User: The target is the uncharacterized 12.7 kDa protein in the lys 3' region of Haemophilus phage HP1: MEKLYLDLLITGEDITLDSGNQPLICDNRISIAQDIKHAILESGLATQLIAERSRILRRDIILQMVLLVEEDVRLIPGTVSISEERLGQLFITAETYEFGRLDELELRLNE

The starting antibody Fv has heavy (HC) and light (LC) chains, each numbered sequentially: VH: QVQLQQSGPRLVRPSQTLSLTCAISGDSVTNSDSRWSWIRQSPSRGLEWLGRTLLTSLPLNDYAVSVKSRITVNPDTSRNQFTLQLNSVTPEDTALYYCARFYRERGKPPSGKLDYWGQGTLVTVSS VL: QSALTQPASVSGSPGQSITISCTGTSSDGGRLYAVNWYQQHPDKAPKVLLYEDSKRPSGVSSRFSGSKSGNTASLTISGLQAEDQADYHCSSLEKFARVVFGGGTKLTVL

Expert: All structures and binding effects here are computed from a prediction model's assessment of the interface, not measured.

User: What do HC T30→S and T56→V do?

Expert: Neither threonine, in CDR-H1 and CDR-H2 respectively, touches the target consistently. The variant is predicted to bind more weakly, so the starting design remains the template. The replacements make no steady contact either. HC P109 and P110 gain contacts while HC L55 loses target L67, which does not clearly explain the result.

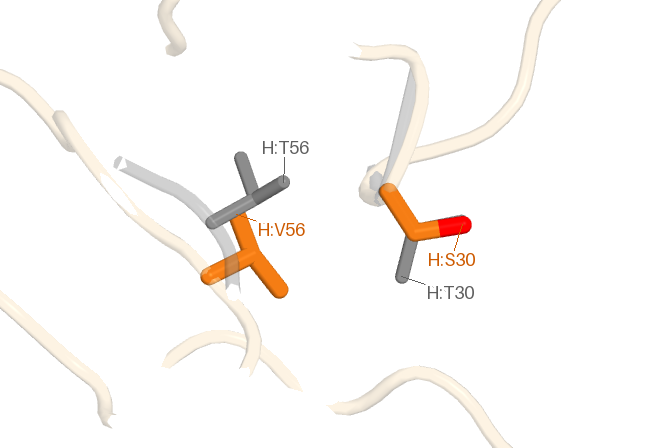
HC T30→S and T56→V, with old side chains gray and new ones orange; target residues, blue in close-ups, are too distant to appear. In every panel, a dashed line is a polar contact in that particular model; a bond that most other predictions lack is treated as absent in the text.

User: How about HC L60→I, R104→A and P110→S?

Expert: HC L60 rests against target S43 and L45. In CDR-H3, R104 hydrogen-bonds to the target's E70 backbone and salt-bridges its E71, while P110 touches target V73. Predicted binding is weaker, with no reliable pose. Alanine cannot keep the salt bridge, which may contribute.

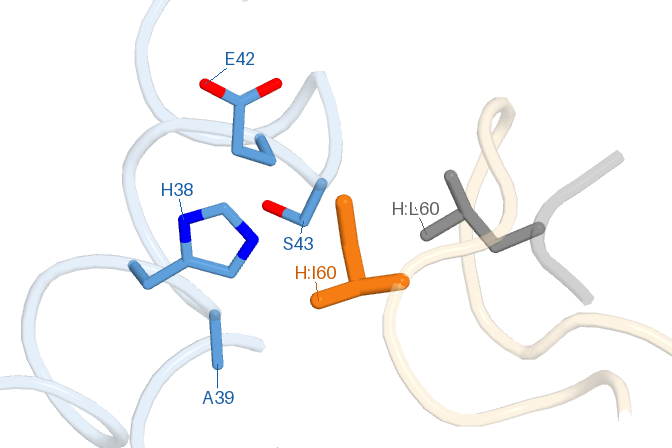
HC L60→I near target H38, A39, E42 and S43, with the old binder overlaid on the new pose.

User: And HC L58→I with LC R31→S?

Expert: HC L58 in CDR-H2 touches target Q64, and R31 in CDR-L1 forms a salt bridge with target E98. This variant is predicted to bind more weakly. Its placement is uncertain, but losing the charge pair is a plausible cost.

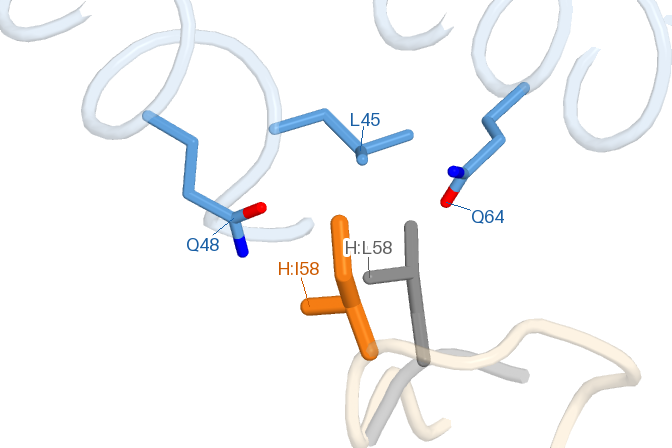
HC L58→I with target L45, Q48 and Q64.

User: What happens with LC R31→Y and A97→Y?

Expert: LC R31 pairs with target E98, and A97 in CDR-L3 shares a backbone hydrogen bond with target E71. The prediction is much weaker binding, without a dependable pose. Besides the lost charge, a tyrosine may be too bulky where the backbones meet.

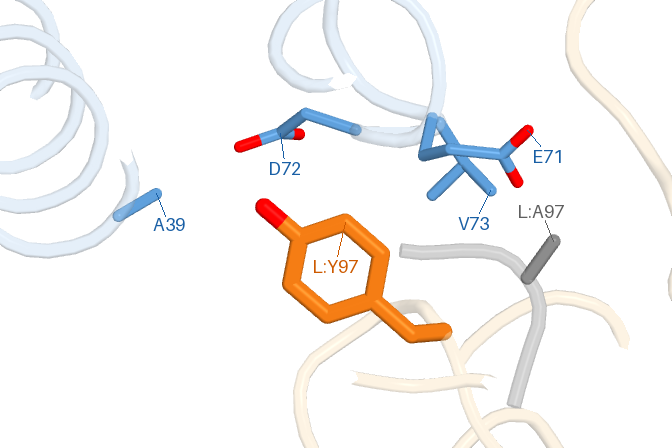
LC A97→Y with target A39, E71, D72 and V73.

User: What about HC L58→G with LC A34→S and A97→S?

Expert: HC L58 contacts target Q64, LC A97 bonds to the target's E71 backbone, and A34 in CDR-L1 has no steady partner. The combination is predicted to bind more weakly. No clear pose emerges, so contacts cannot say why.

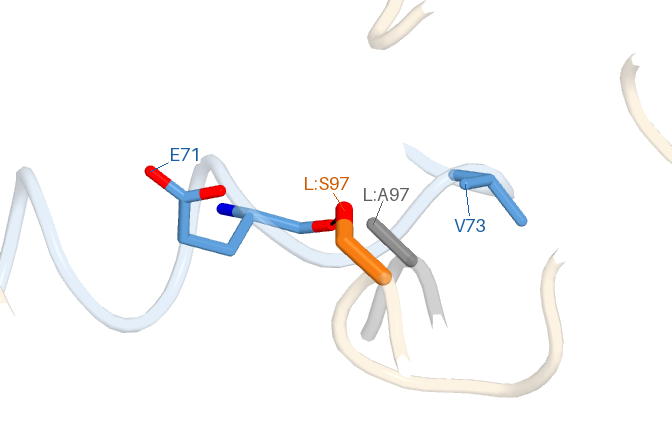
LC A97→S beside target E71 and V73.

User: How do HC L58→Q, HC R104→N and LC K95→Q fare?

Expert: HC L58 touches target Q64, and HC R104 holds target E70 and E71. K95 in CDR-L3 salt-bridges target D35 while lying against the target's like-charged R74. Predicted binding is probably weaker, and the template stays. HC Q58 hydrogen-bonds to target Q48, and LC Q95 to target D35 and R74, but HC N104 finds no steady partner. Neutral hydrogen bonds may not repay the lost salt bridges.

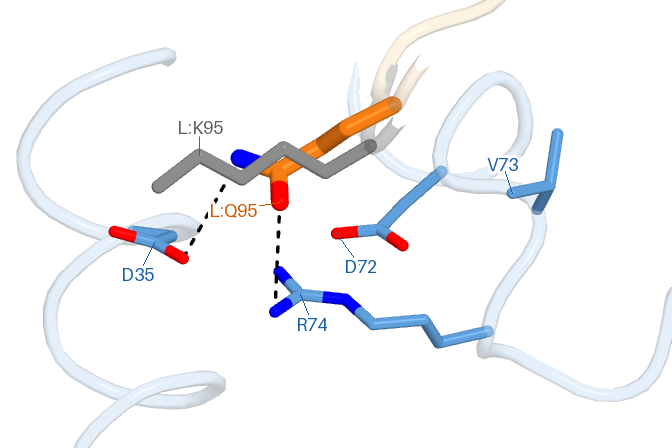
LC K95→Q with target D35, D72, V73 and R74.

User: And HC R35→K with LC F96→A?

Expert: R35 in CDR-H1 salt-bridges target E71, and F96 in CDR-L3 lies against target D35, A39 and D72. This pair is predicted to bind much more weakly and cannot be placed reliably. Lysine's shorter reach, the gap left by the ring, or both could be responsible.

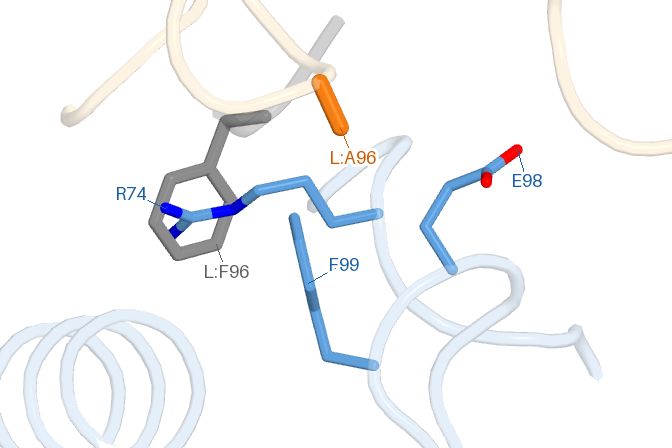
LC F96→A near target R74, E98 and F99, with the old binder overlaid on the new pose.

User: What about HC L54→F with LC E94→N?

Expert: L54 in CDR-H2 rests on target E71, while E94 in CDR-L3 only grazes target V73. The variant is predicted to bind more tightly and becomes the template. Both replacements keep those contacts, but CDR-H2 changes partners: HC T56 and S57 hydrogen-bond to target Q64 and Q48 respectively, as HC L55 and L58 leave Q64. The ring may reseat the loop, and removing a negative charge may suit this acidic surface; neither effect is isolated.

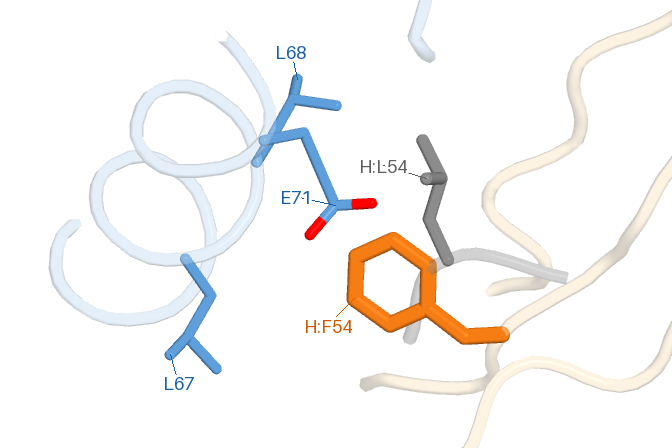
HC L54→F with target L67, L68 and E71.

User: What do HC R52→K and LC Y33→F do?

Expert: R52 in CDR-H2 salt-bridges target E71, and Y33 in CDR-L1 touches target V73. Weaker binding is predicted. HC K52 keeps the bridge and LC F33 contacts target V73 and R74. Elsewhere, HC S57 trades hydrogen bonds and salt bridges are gained, so the contacts offer no clear explanation.

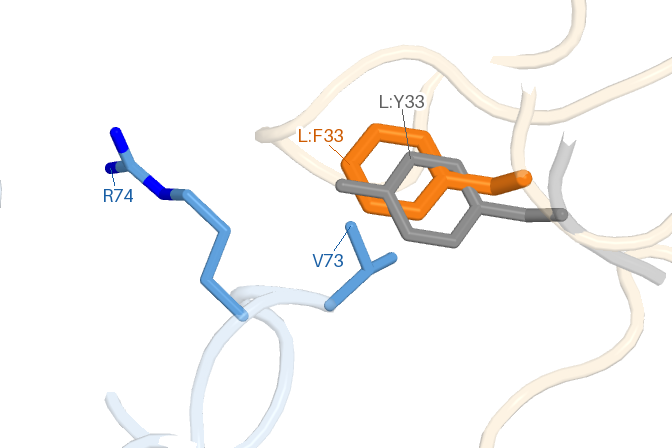
LC Y33→F beside target V73 and R74.

User: How about HC L58→G, HC K113→R and LC A97→S?

Expert: HC L58 now lies against target G44, L45 and Q48. K113 in CDR-H3 has no steady contact, and LC A97 only brushes target E71 and V73. Predicted binding is tighter, making this the template. The HC G58 backbone hydrogen-bonds to target Q64, LC S97 bonds to the target's E71 backbone, and HC R113 stays unengaged. Small residues may let these loops approach closely. However, the same glycine and serine accompany weaker predicted binding alongside LC A34→S on the starting design, so any benefit seems to depend on context.

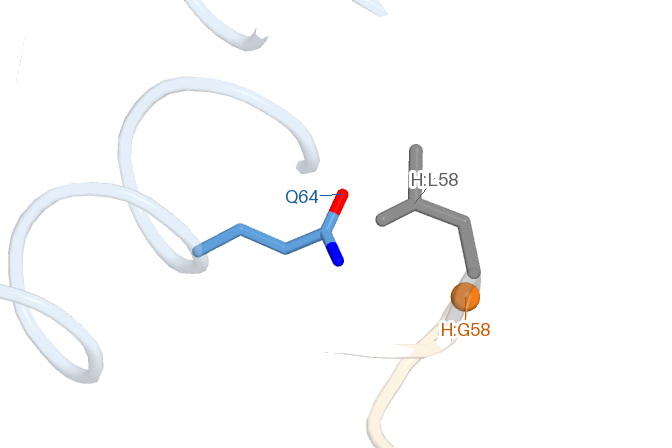
HC L58→G near target Q64, with the old binder overlaid on the new pose.

User: And HC P110→I with LC N94→V and K95→E?

Expert: HC P110 sits against target V73, which LC N94 skims. LC K95 salt-bridges target D35, touches target R74 and bonds to the target's V73 backbone. The variant is predicted to bind more weakly. HC I110 and LC V94 keep similar contacts, but LC E95 puts a negative charge beside target D35, likely turning attraction into repulsion.

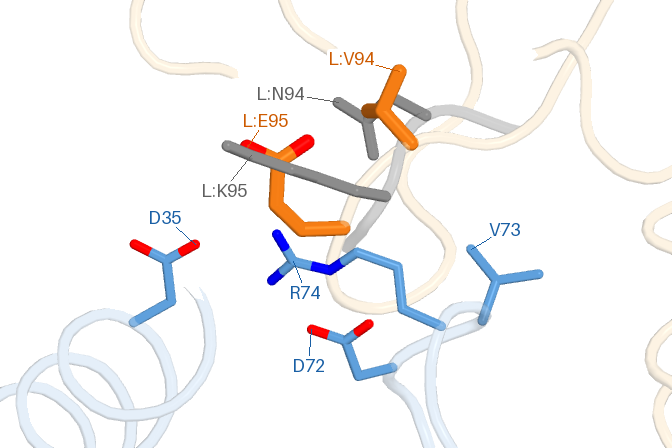
LC K95→E and N94→V with target D35, D72, V73 and R74.

User: What happens with HC S57→E and P110→V?

Expert: HC S57 lightly contacts target D60 and Q64, and HC P110 meets target V73. Binding is predicted to be much weaker. HC V110 retains that contact and HC E57 hydrogen-bonds to target Q64, but HC T56 and G58 lose their bonds to it. Glutamate near target D60 may displace CDR-H2, and losing proline may loosen CDR-H3.

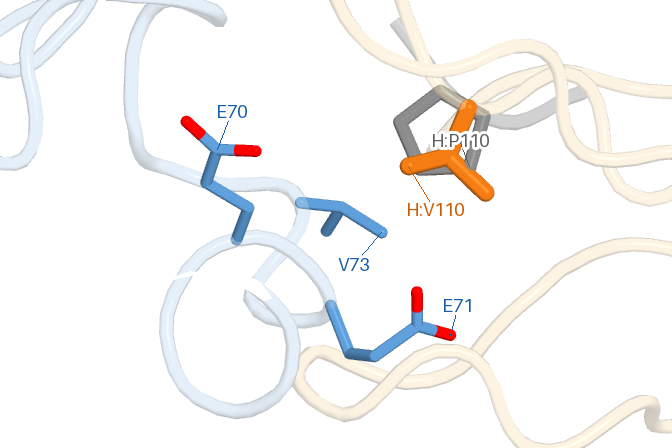
HC P110→V with target E70, E71 and V73.

User: What about LC R31→H and K95→H?

Expert: The original residues salt-bridge target E98 and D35 respectively. With histidines, the design is predicted to bind more weakly. Each hydrogen-bonds to the same partner, but histidine is mostly uncharged at neutral pH, suggesting that charge matters at one or both sites.

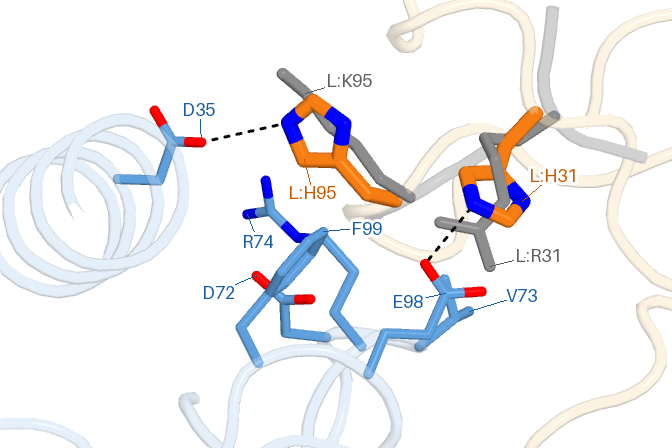
LC K95→H and R31→H with target D35, R74, E98 and neighbors.

User: How do HC R35→W and LC F96→R fare?

Expert: HC R35 pairs with target E71, and LC F96 leans on target D35. Much weaker binding is predicted. LC R96 gains a salt bridge to target D72 and a bond to the target's L68 backbone. HC W35 merely rests against target E71, which also loses its bridge to HC R104 and has the acidic HC D62 nearby. Leaving that glutamate poorly compensated probably outweighs the gains.

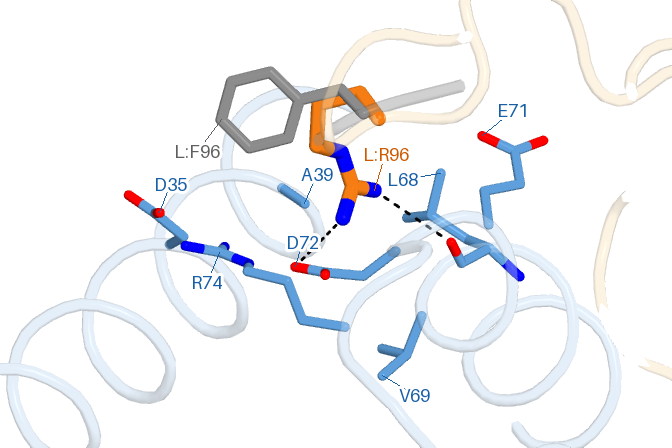
LC F96→R with target D35, L68, E71, D72 and neighbors.

User: And HC R52→K with LC L93→P?

Expert: HC R52 salt-bridges target E71, and L93 in CDR-L3 touches target V73. This variant is predicted to bind more tightly and takes over as the template. Both contacts survive, HC S57 hydrogen-bonds to target D60, and HC P109 and P110 add packing against target V73 and E71 respectively. Since HC R52→K also appears in a variant with weaker predicted binding, proline stiffening CDR-L3 is a tempting explanation, though it is never tested alone.

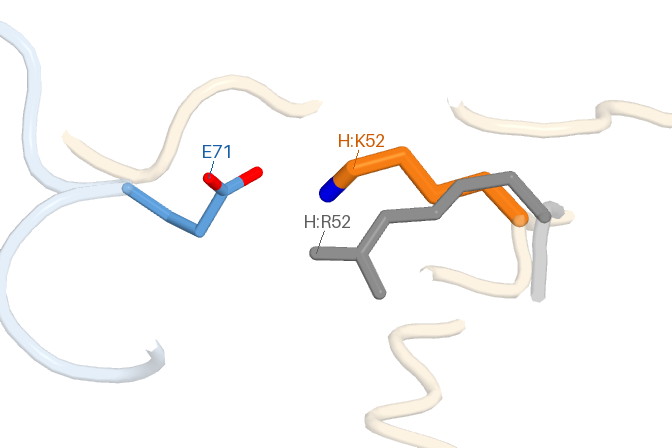
HC R52→K beside target E71.

User: What do HC P110→K and LC K95→L do?

Expert: HC P110 fits against target E71 and V73, while LC K95 engages target D35, V73 and R74. The pair is predicted to bind much more weakly, with no trustworthy pose. Leucine cannot form the salt bridge, and a long, flexible lysine may disrupt the proline's close fit.

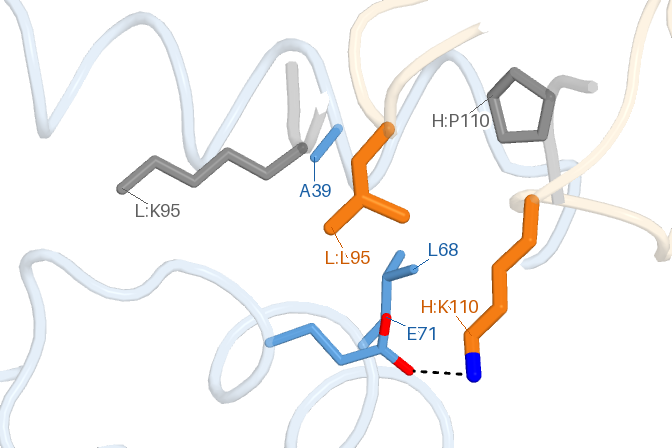
LC K95→L and HC P110→K near target A39, L68 and E71, with the old binder overlaid on the new pose.

User: Which design comes out best overall?

Expert: It carries HC R52→K, L54→F, L58→G and K113→R with LC L93→P, E94→N and A97→S, and is predicted to bind much more tightly than the start: VH: QVQLQQSGPRLVRPSQTLSLTCAISGDSVTNSDSRWSWIRQSPSRGLEWLGKTFLTSGPLNDYAVSVKSRITVNPDTSRNQFTLQLNSVTPEDTALYYCARFYRERGKPPSGRLDYWGQGTLVTVSS VL: QSALTQPASVSGSPGQSITISCTGTSSDGGRLYAVNWYQQHPDKAPKVLLYEDSKRPSGVSSRFSGSKSGNTASLTISGLQAEDQADYHCSSPNKFSRVVFGGGTKLTVL

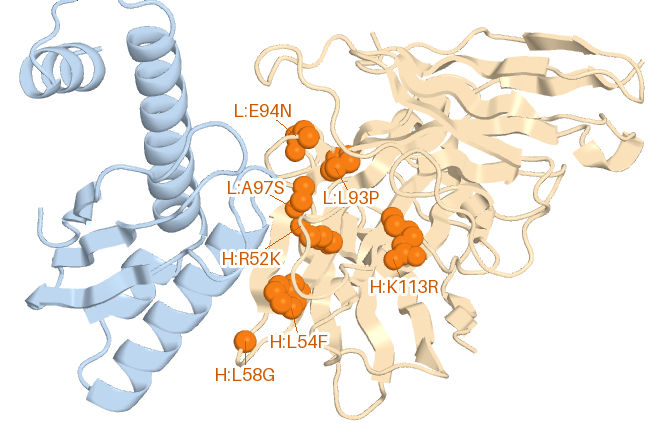
The final complex, with the target pale blue, the binder pale orange and mutated side chains as orange spheres.

User: What does this target want from a binder?

Expert: The predictions favor positive side chains facing its acidic residues. HC R35, K52 and R104 surround target E71, while LC K95, LC R31 and the framework residue HC K68 pair with target D35, E98 and E42 respectively.

They also favor nonpolar packing around target V73, supplied by HC P109 and P110 with LC Y33 and P93. The ring of LC F96 lies against target D35, and HC L60 covers target L67 and L68. Small residues suit the close hydrogen bonds: HC T56, S57 and G58 along the target helix bearing D60 and Q64, and LC S97 at the target's E71 backbone.

Because the mutations come in groups, individual preferences remain inferences. Still, the predictions argue against neutralizing or reversing the positive charges, replacing HC P110 or LC F96, adding an acid at HC 57, or putting a bulky ring at LC 97.